Minibinder variants against a Cellvibrio regulator of ribonuclease activity B domain-containing protein

Target sequence: MEFPNDDDGGLLQMLHEHGIDLTAPMDLEFGVHCPDEATALQIETALQAAGYKAHALYDEGDLEEGEVMTAENEESWPFWAVVVFINMVPEYHEIQRIQAHLNELAGPLGGKSDGWGAVIE

Starting binder, 74 residues: RRKRIYVYIYDERGRLIAFYRYRGLRLALRRFRLREFDLLRIIRIGDDVTIYIYRARLPSGRIIYIVIIIIYED

The site centred on the target strand around Trp116 to Val119, which paired with the binder's second strand through backbone hydrogen bonds. Beside it, target Leu11, Met14, Leu15, Met26 and Ile120 formed a hydrophobic patch, flanked by the acidic Asp7, Glu29, Asp59, Asp62 and Asp114. Nothing was measured in the lab; all structures and effects on binding were computed.

1. The binder with arginine 30 to methionine and phenylalanine 32 to leucine was predicted to be comparable to the start. In the binder's helix, Met30 lost arginine's hydrogen bond to the backbone of target Tyr58, and Leu32 lost the packing against target Val119. Binder Tyr6 gained contact with target Leu11, perhaps compensating. Neither mutation was kept.

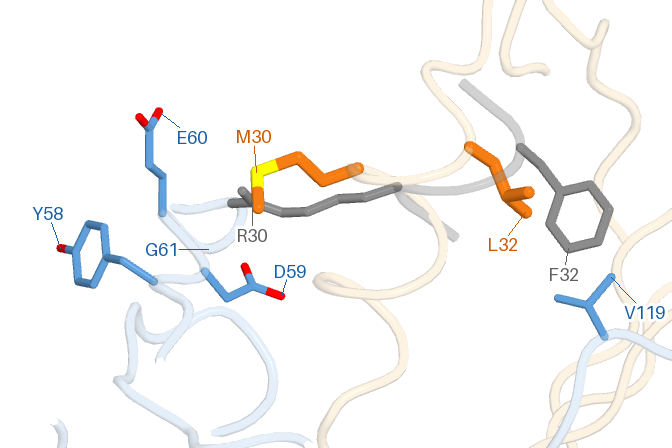
Arginine 30 to methionine and phenylalanine 32 to leucine near target Tyr58 and Val119, with old side chains gray, new ones orange and target residues blue. Throughout, dashed lines are the polar contacts of just the one model drawn; the text follows the consensus of the predictions, so the two can differ.

2. Given tyrosine 8 to isoleucine and tyrosine 20 to serine, the binder was expected to bind about as well as the start, which was retained. On the first strand, Tyr8 had rested on target Leu11 and Met14, whereas Ile8 only grazed Met14. On the second, Ser20 lost the hydrogen bond to target Glu29. Neither tyrosine appeared essential, though binder Tyr6 and Phe19 took up contacts with target Leu11 and Met14, respectively.

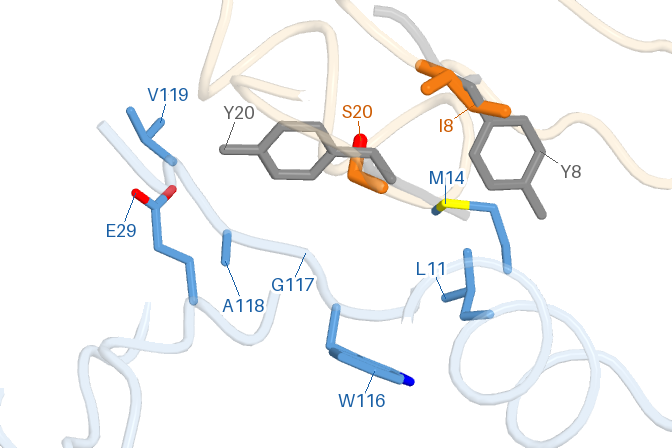
Tyrosine 8 to isoleucine and tyrosine 20 to serine, with target Leu11, Met14 and Glu29.

3. Changing leucine 16 to valine and phenylalanine 19 to isoleucine seemed to hurt predicted binding relative to the start. Binder Leu16, in a loop, had lain against target His18 and Ile120, while Phe19 reached from the second strand into the hydrophobic patch. The variant could not be placed reliably, but its smaller side chains may have covered these surfaces poorly.

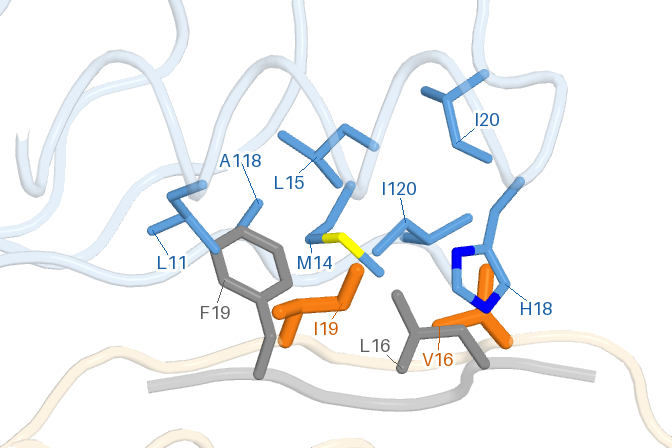
Leucine 16 to valine and phenylalanine 19 to isoleucine, with target Leu11, Leu15, His18 and Ile120.

4. The variant with leucine 16 to isoleucine and phenylalanine 19 to tyrosine was predicted to be far weaker than the start, which remained the best design so far. No dependable complex emerged. Tyrosine's hydroxyl could be costly to bury near target Leu11, Leu15 and Met26, although binder Ile16 may have shared the blame.

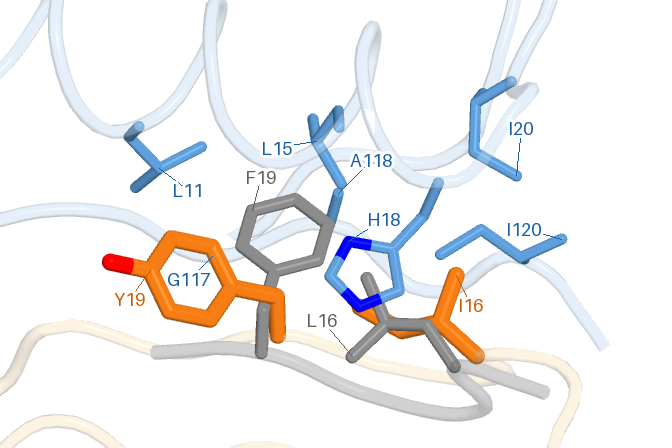
Leucine 16 to isoleucine and phenylalanine 19 to tyrosine, with target Leu11, Leu15, His18 and Ile120.

5. With arginine 30 to glycine alone, the binder was expected to bind better, and this became the best design so far. The hydrogen bond to the backbone of target Tyr58 disappeared, and Gly30 made no lasting contact in its place. The contacts did not explain the gain.

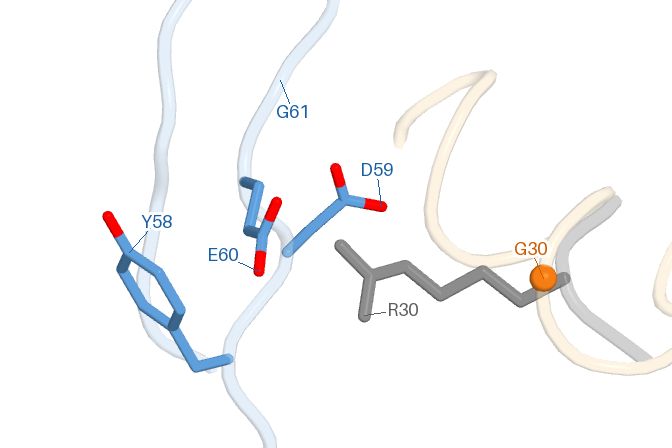
Arginine 30 to glycine, with target Tyr58 through Gly61.

6. Mutating leucine 16 to phenylalanine and tyrosine 20 to phenylalanine appeared to weaken modelled binding, and the pair was dropped. Phe16 kept leucine's partners and added target Met14, Leu15 and Ile20, but binder Phe19 lost target Met26 and Ile120, suggesting that the rings crowded each other. Phe20 also lacked the hydroxyl that had bonded to target Glu29, although binder Tyr22 supplied a replacement bond.

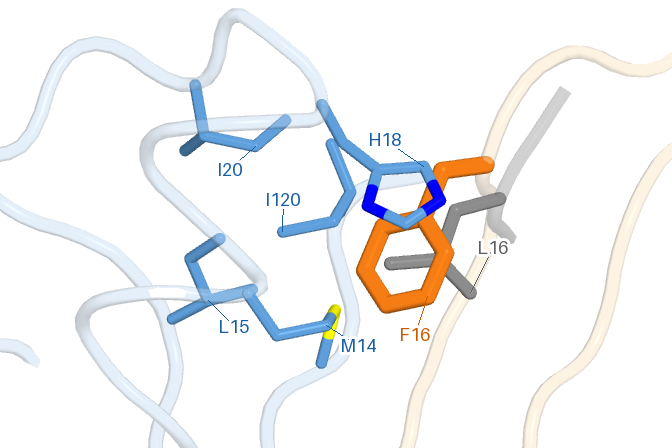
Leucine 16 to phenylalanine, with target Met14, Leu15, His18, Ile20 and Ile120.

7. The binder with aspartate 11 to proline and phenylalanine 19 to leucine was computed to be weaker than the best design so far. Proline removed a loop charge that had sat unfavorably near target Glu121, while leucine offered the hydrophobic patch less surface than phenylalanine. Lost packing or a stiffened loop might have been responsible, but the binder's placement was uncertain.

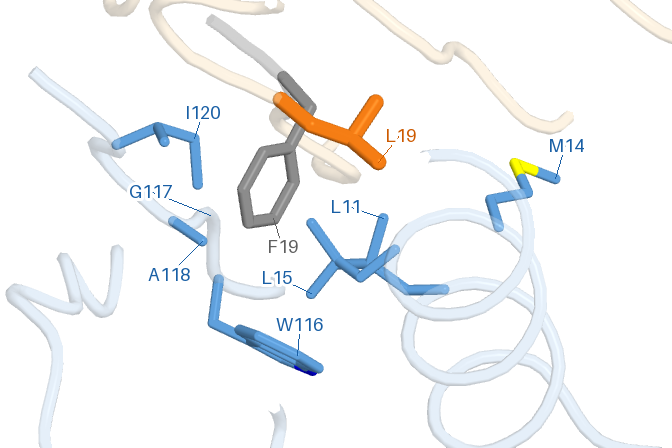
Phenylalanine 19 to leucine, with target Leu11, Leu15, Trp116 and Ile120.

8. Given phenylalanine 19 to lysine and leucine 27 to tyrosine, the binder was expected to bind far worse. Leu27, in the helix, had contacted target Leu57 and Asp59; the new contacts could not be established. A charge in the nonpolar space that Phe19 had filled was a plausible cause, though Tyr27 was not tested separately.

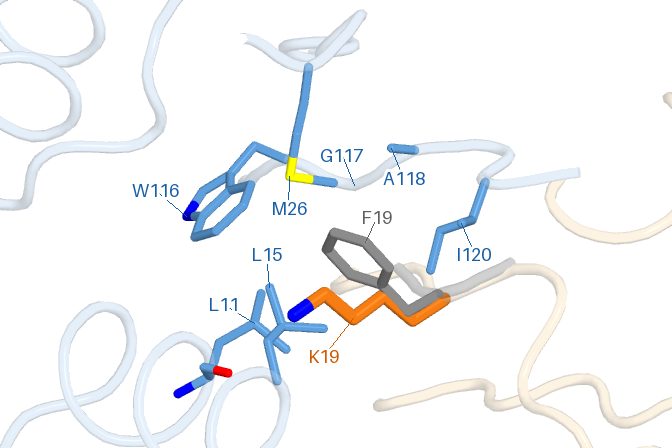
Phenylalanine 19 to lysine, overlaid on the earlier design's pose, with target Leu11, Leu15, Met26 and Trp116.

9. Changing phenylalanine 19 to lysine and arginine 23 to phenylalanine seemed to hurt predicted binding badly, and gave no trustworthy structure of the complex. Binder Arg23, in a loop, had only brushed target Leu57, Phe79 and Val83, so suspicion again fell mainly on Lys19.

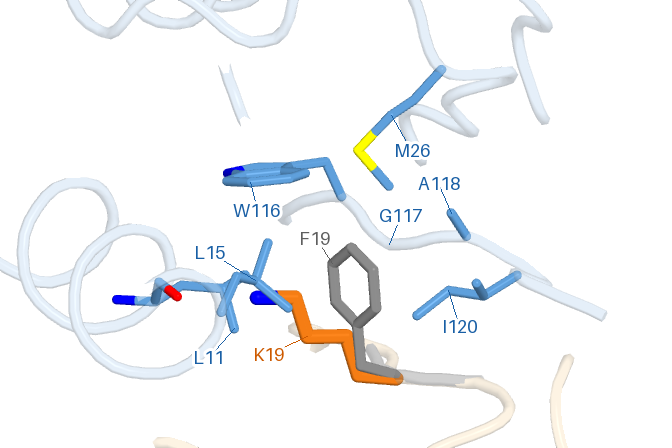
Phenylalanine 19 to lysine, superimposed on the earlier design's pose, with target Leu15, Met26, Ala118 and Ile120.

10. The variant with arginine 26 to lysine and arginine 31 to methionine, both in the helix, was predicted to be weaker than the best design so far. Lys26 did not keep arginine's hydrogen bond to the backbone of target Gly61. Met31 touched target Glu29 but, being neutral, could not preserve the salt bridge. Either loss may have mattered on this acidic surface.

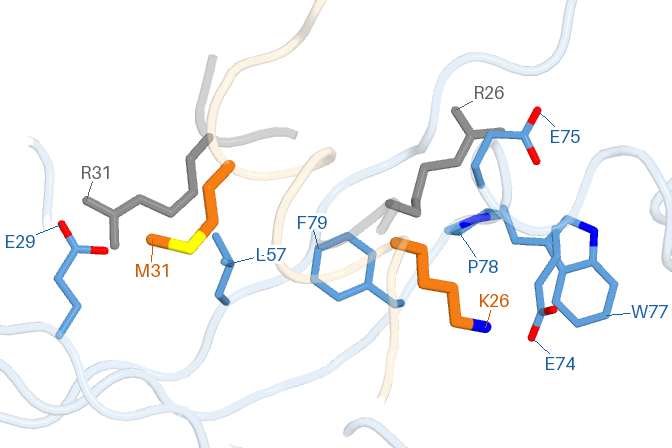
Arginine 26 to lysine and arginine 31 to methionine, with the old binder overlaid on the new pose, near target Glu29, Glu75 and Trp77.

11. With phenylalanine 19 to histidine and arginine 26 to asparagine, the binder was expected to bind much worse. Its position on the target was unresolved. Histidine's smaller, polar ring probably suited the hydrophobic patch poorly, and asparagine may have been too short to reach target Gly61.

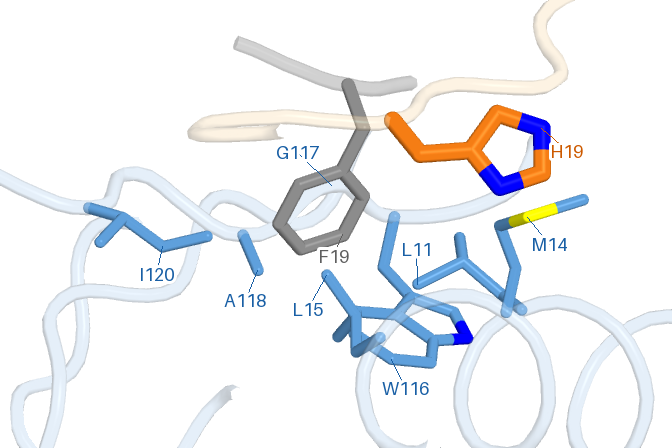
Phenylalanine 19 to histidine, with target Leu11, Leu15, Trp116 and Ile120.

12. Mutating alanine 18 to leucine and tyrosine 20 to phenylalanine appeared to damage computed binding severely, leaving variant 5 the best design so far. Binder Ala18 had sat against target Val119, where a bulkier residue might obstruct strand pairing, and Phe20 could not hydrogen bond to target Glu29. There was no reliable complex to check either idea against.

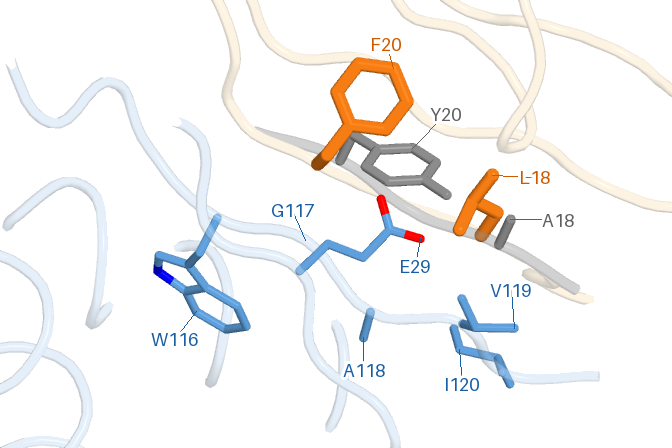
Alanine 18 to leucine and tyrosine 20 to phenylalanine, with target Glu29, Gly117 and Val119.

13. The binder with tyrosine 8 to leucine and leucine 29 to arginine was predicted to be far stronger, and both mutations were carried forward. Leu29 had made no stable contact from the helix, whereas Arg29 formed a salt bridge with target Asp62. Leu8 gave up tyrosine's packing and only skimmed target Met14 and His18. Elsewhere, binder Arg2 and Arg4 gained bonds to target Asp7 and Asn5, while binder Tyr20, Arg26 and Leu27 lost some contacts. The Arg29 charge pair was a plausible contributor, but was never isolated.

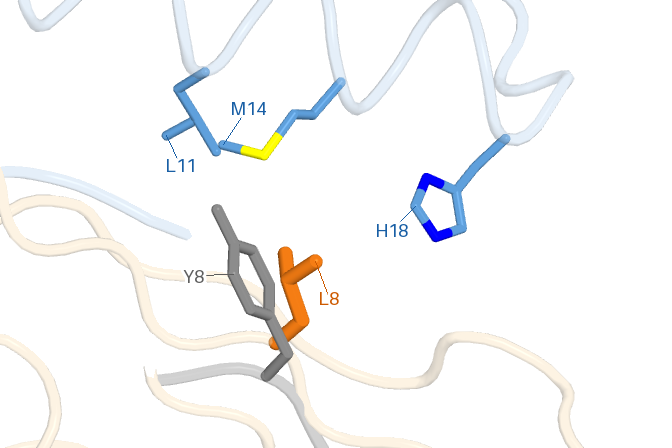
Tyrosine 8 to leucine, with target Leu11, Met14 and His18.

14. Given arginine 21 to leucine and glutamate 36 to arginine, the binder was expected to bind better, and it became the best design so far. Leu21, on the second strand, lost the salt bridges to target Asp7 and Asp8, but packed against Asp7 and Trp116 and kept the backbone bond to Trp116. Binder loop position 36 made no persistent contact before or after, though reversing its charge may have favored the acidic target at a distance. Binder Arg29 also gained a salt bridge to target Asp59.

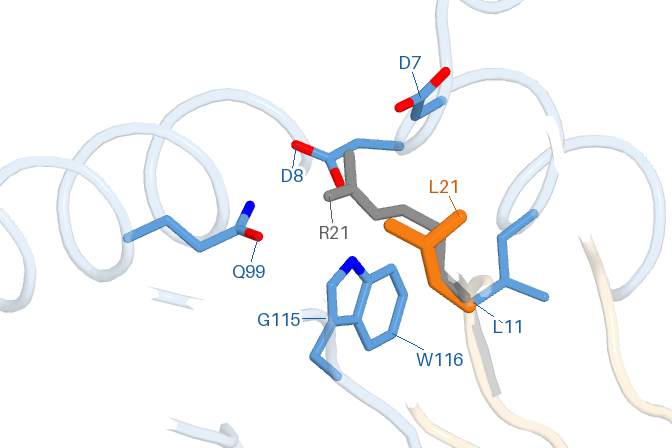
Arginine 21 to leucine, with target Asp7, Asp8 and Trp116.

15. Changing leucine 21 to serine and arginine 62 to serine seemed to hurt predicted binding, and neither was kept. Ser21 hydrogen bonded to the backbone of target Trp116 but lost leucine's packing. On the binder's fifth strand, Ser62 lost the salt bridge to target Glu121. Either loss could have accounted for the decline.

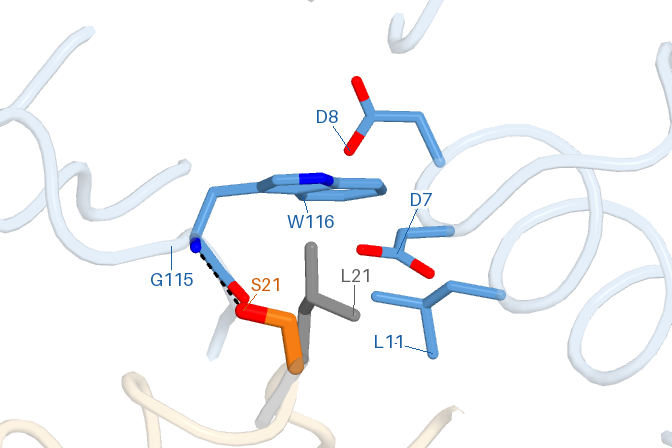
Leucine 21 to serine, with target Asp7, Asp8 and Trp116.

16. The variant with tyrosine 22 to phenylalanine and leucine 27 to serine was computed to be stronger than the best design so far, and was adopted. Binder position 22, on the second strand, made only glancing contact with target Asp114 with either ring. Ser27 traded leucine's packing against target Gly31 for a hydrogen bond to Asp114. Binder Arg23 gained bonds to target Asp7, Asp8 and Gln99, while binder Arg2 and Arg4 lost those gained in variant 13. The benefit may have come from this wider rearrangement.

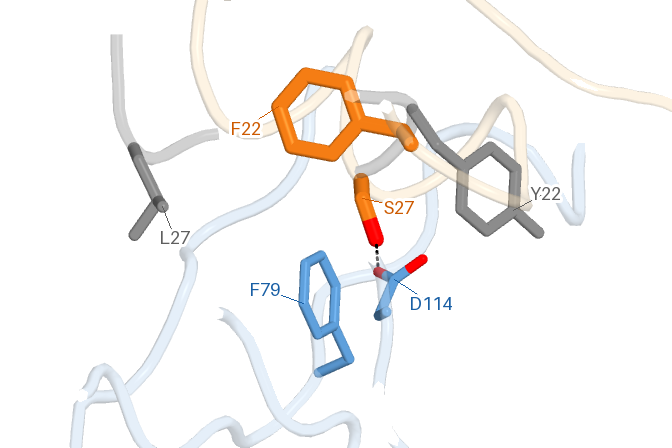
Tyrosine 22 to phenylalanine and leucine 27 to serine, with the old binder overlaid on the new pose, near target Phe79 and Asp114.

Variant 16 was the best overall, with a confidently modelled interface and far better predicted binding than the start. It carried the new residues Leu8, Leu21, Phe22, Ser27, Arg29, Gly30 and Arg36.

Final sequence: RRKRIYVLIYDERGRLIAFYLFRGLRSARGRFRLRRFDLLRIIRIGDDVTIYIYRARLPSGRIIYIVIIIIYED

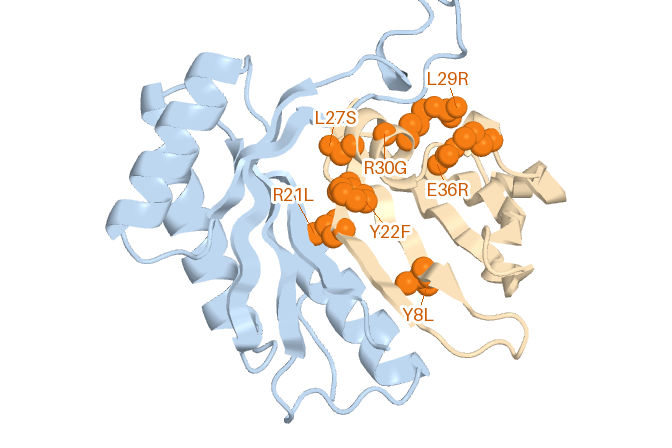
The whole final complex, with the target pale blue, the binder pale orange and side chains that differ from the start as orange spheres.

The predictions favored a binder strand, positions 17 to 21, paired with the backbone of target Trp116, Ala118 and Ile120, with binder Phe19 filling the hydrophobic patch. Variants with an aliphatic residue at 19 fared worse, and those with a polar or charged one far worse, although each also carried another mutation. With the same caveat, the predictions favored keeping binder Leu16 and the small Ala18, placing leucine at 21, and avoiding phenylalanine at 20. Position 8 did not need an aromatic ring.

Around that core, the predictions favored positive or hydrogen-bonding side chains facing the target's acids: binder Arg23 at target Asp7 and Asp8, Ser27 at target Asp114, Arg29 at target Asp62, Arg31 at target Glu29 and Arg62 at target Glu121. Arginine was not preferred everywhere, since glycine did better at binder position 30. The clearest thing to avoid was a polar or charged replacement for Phe19.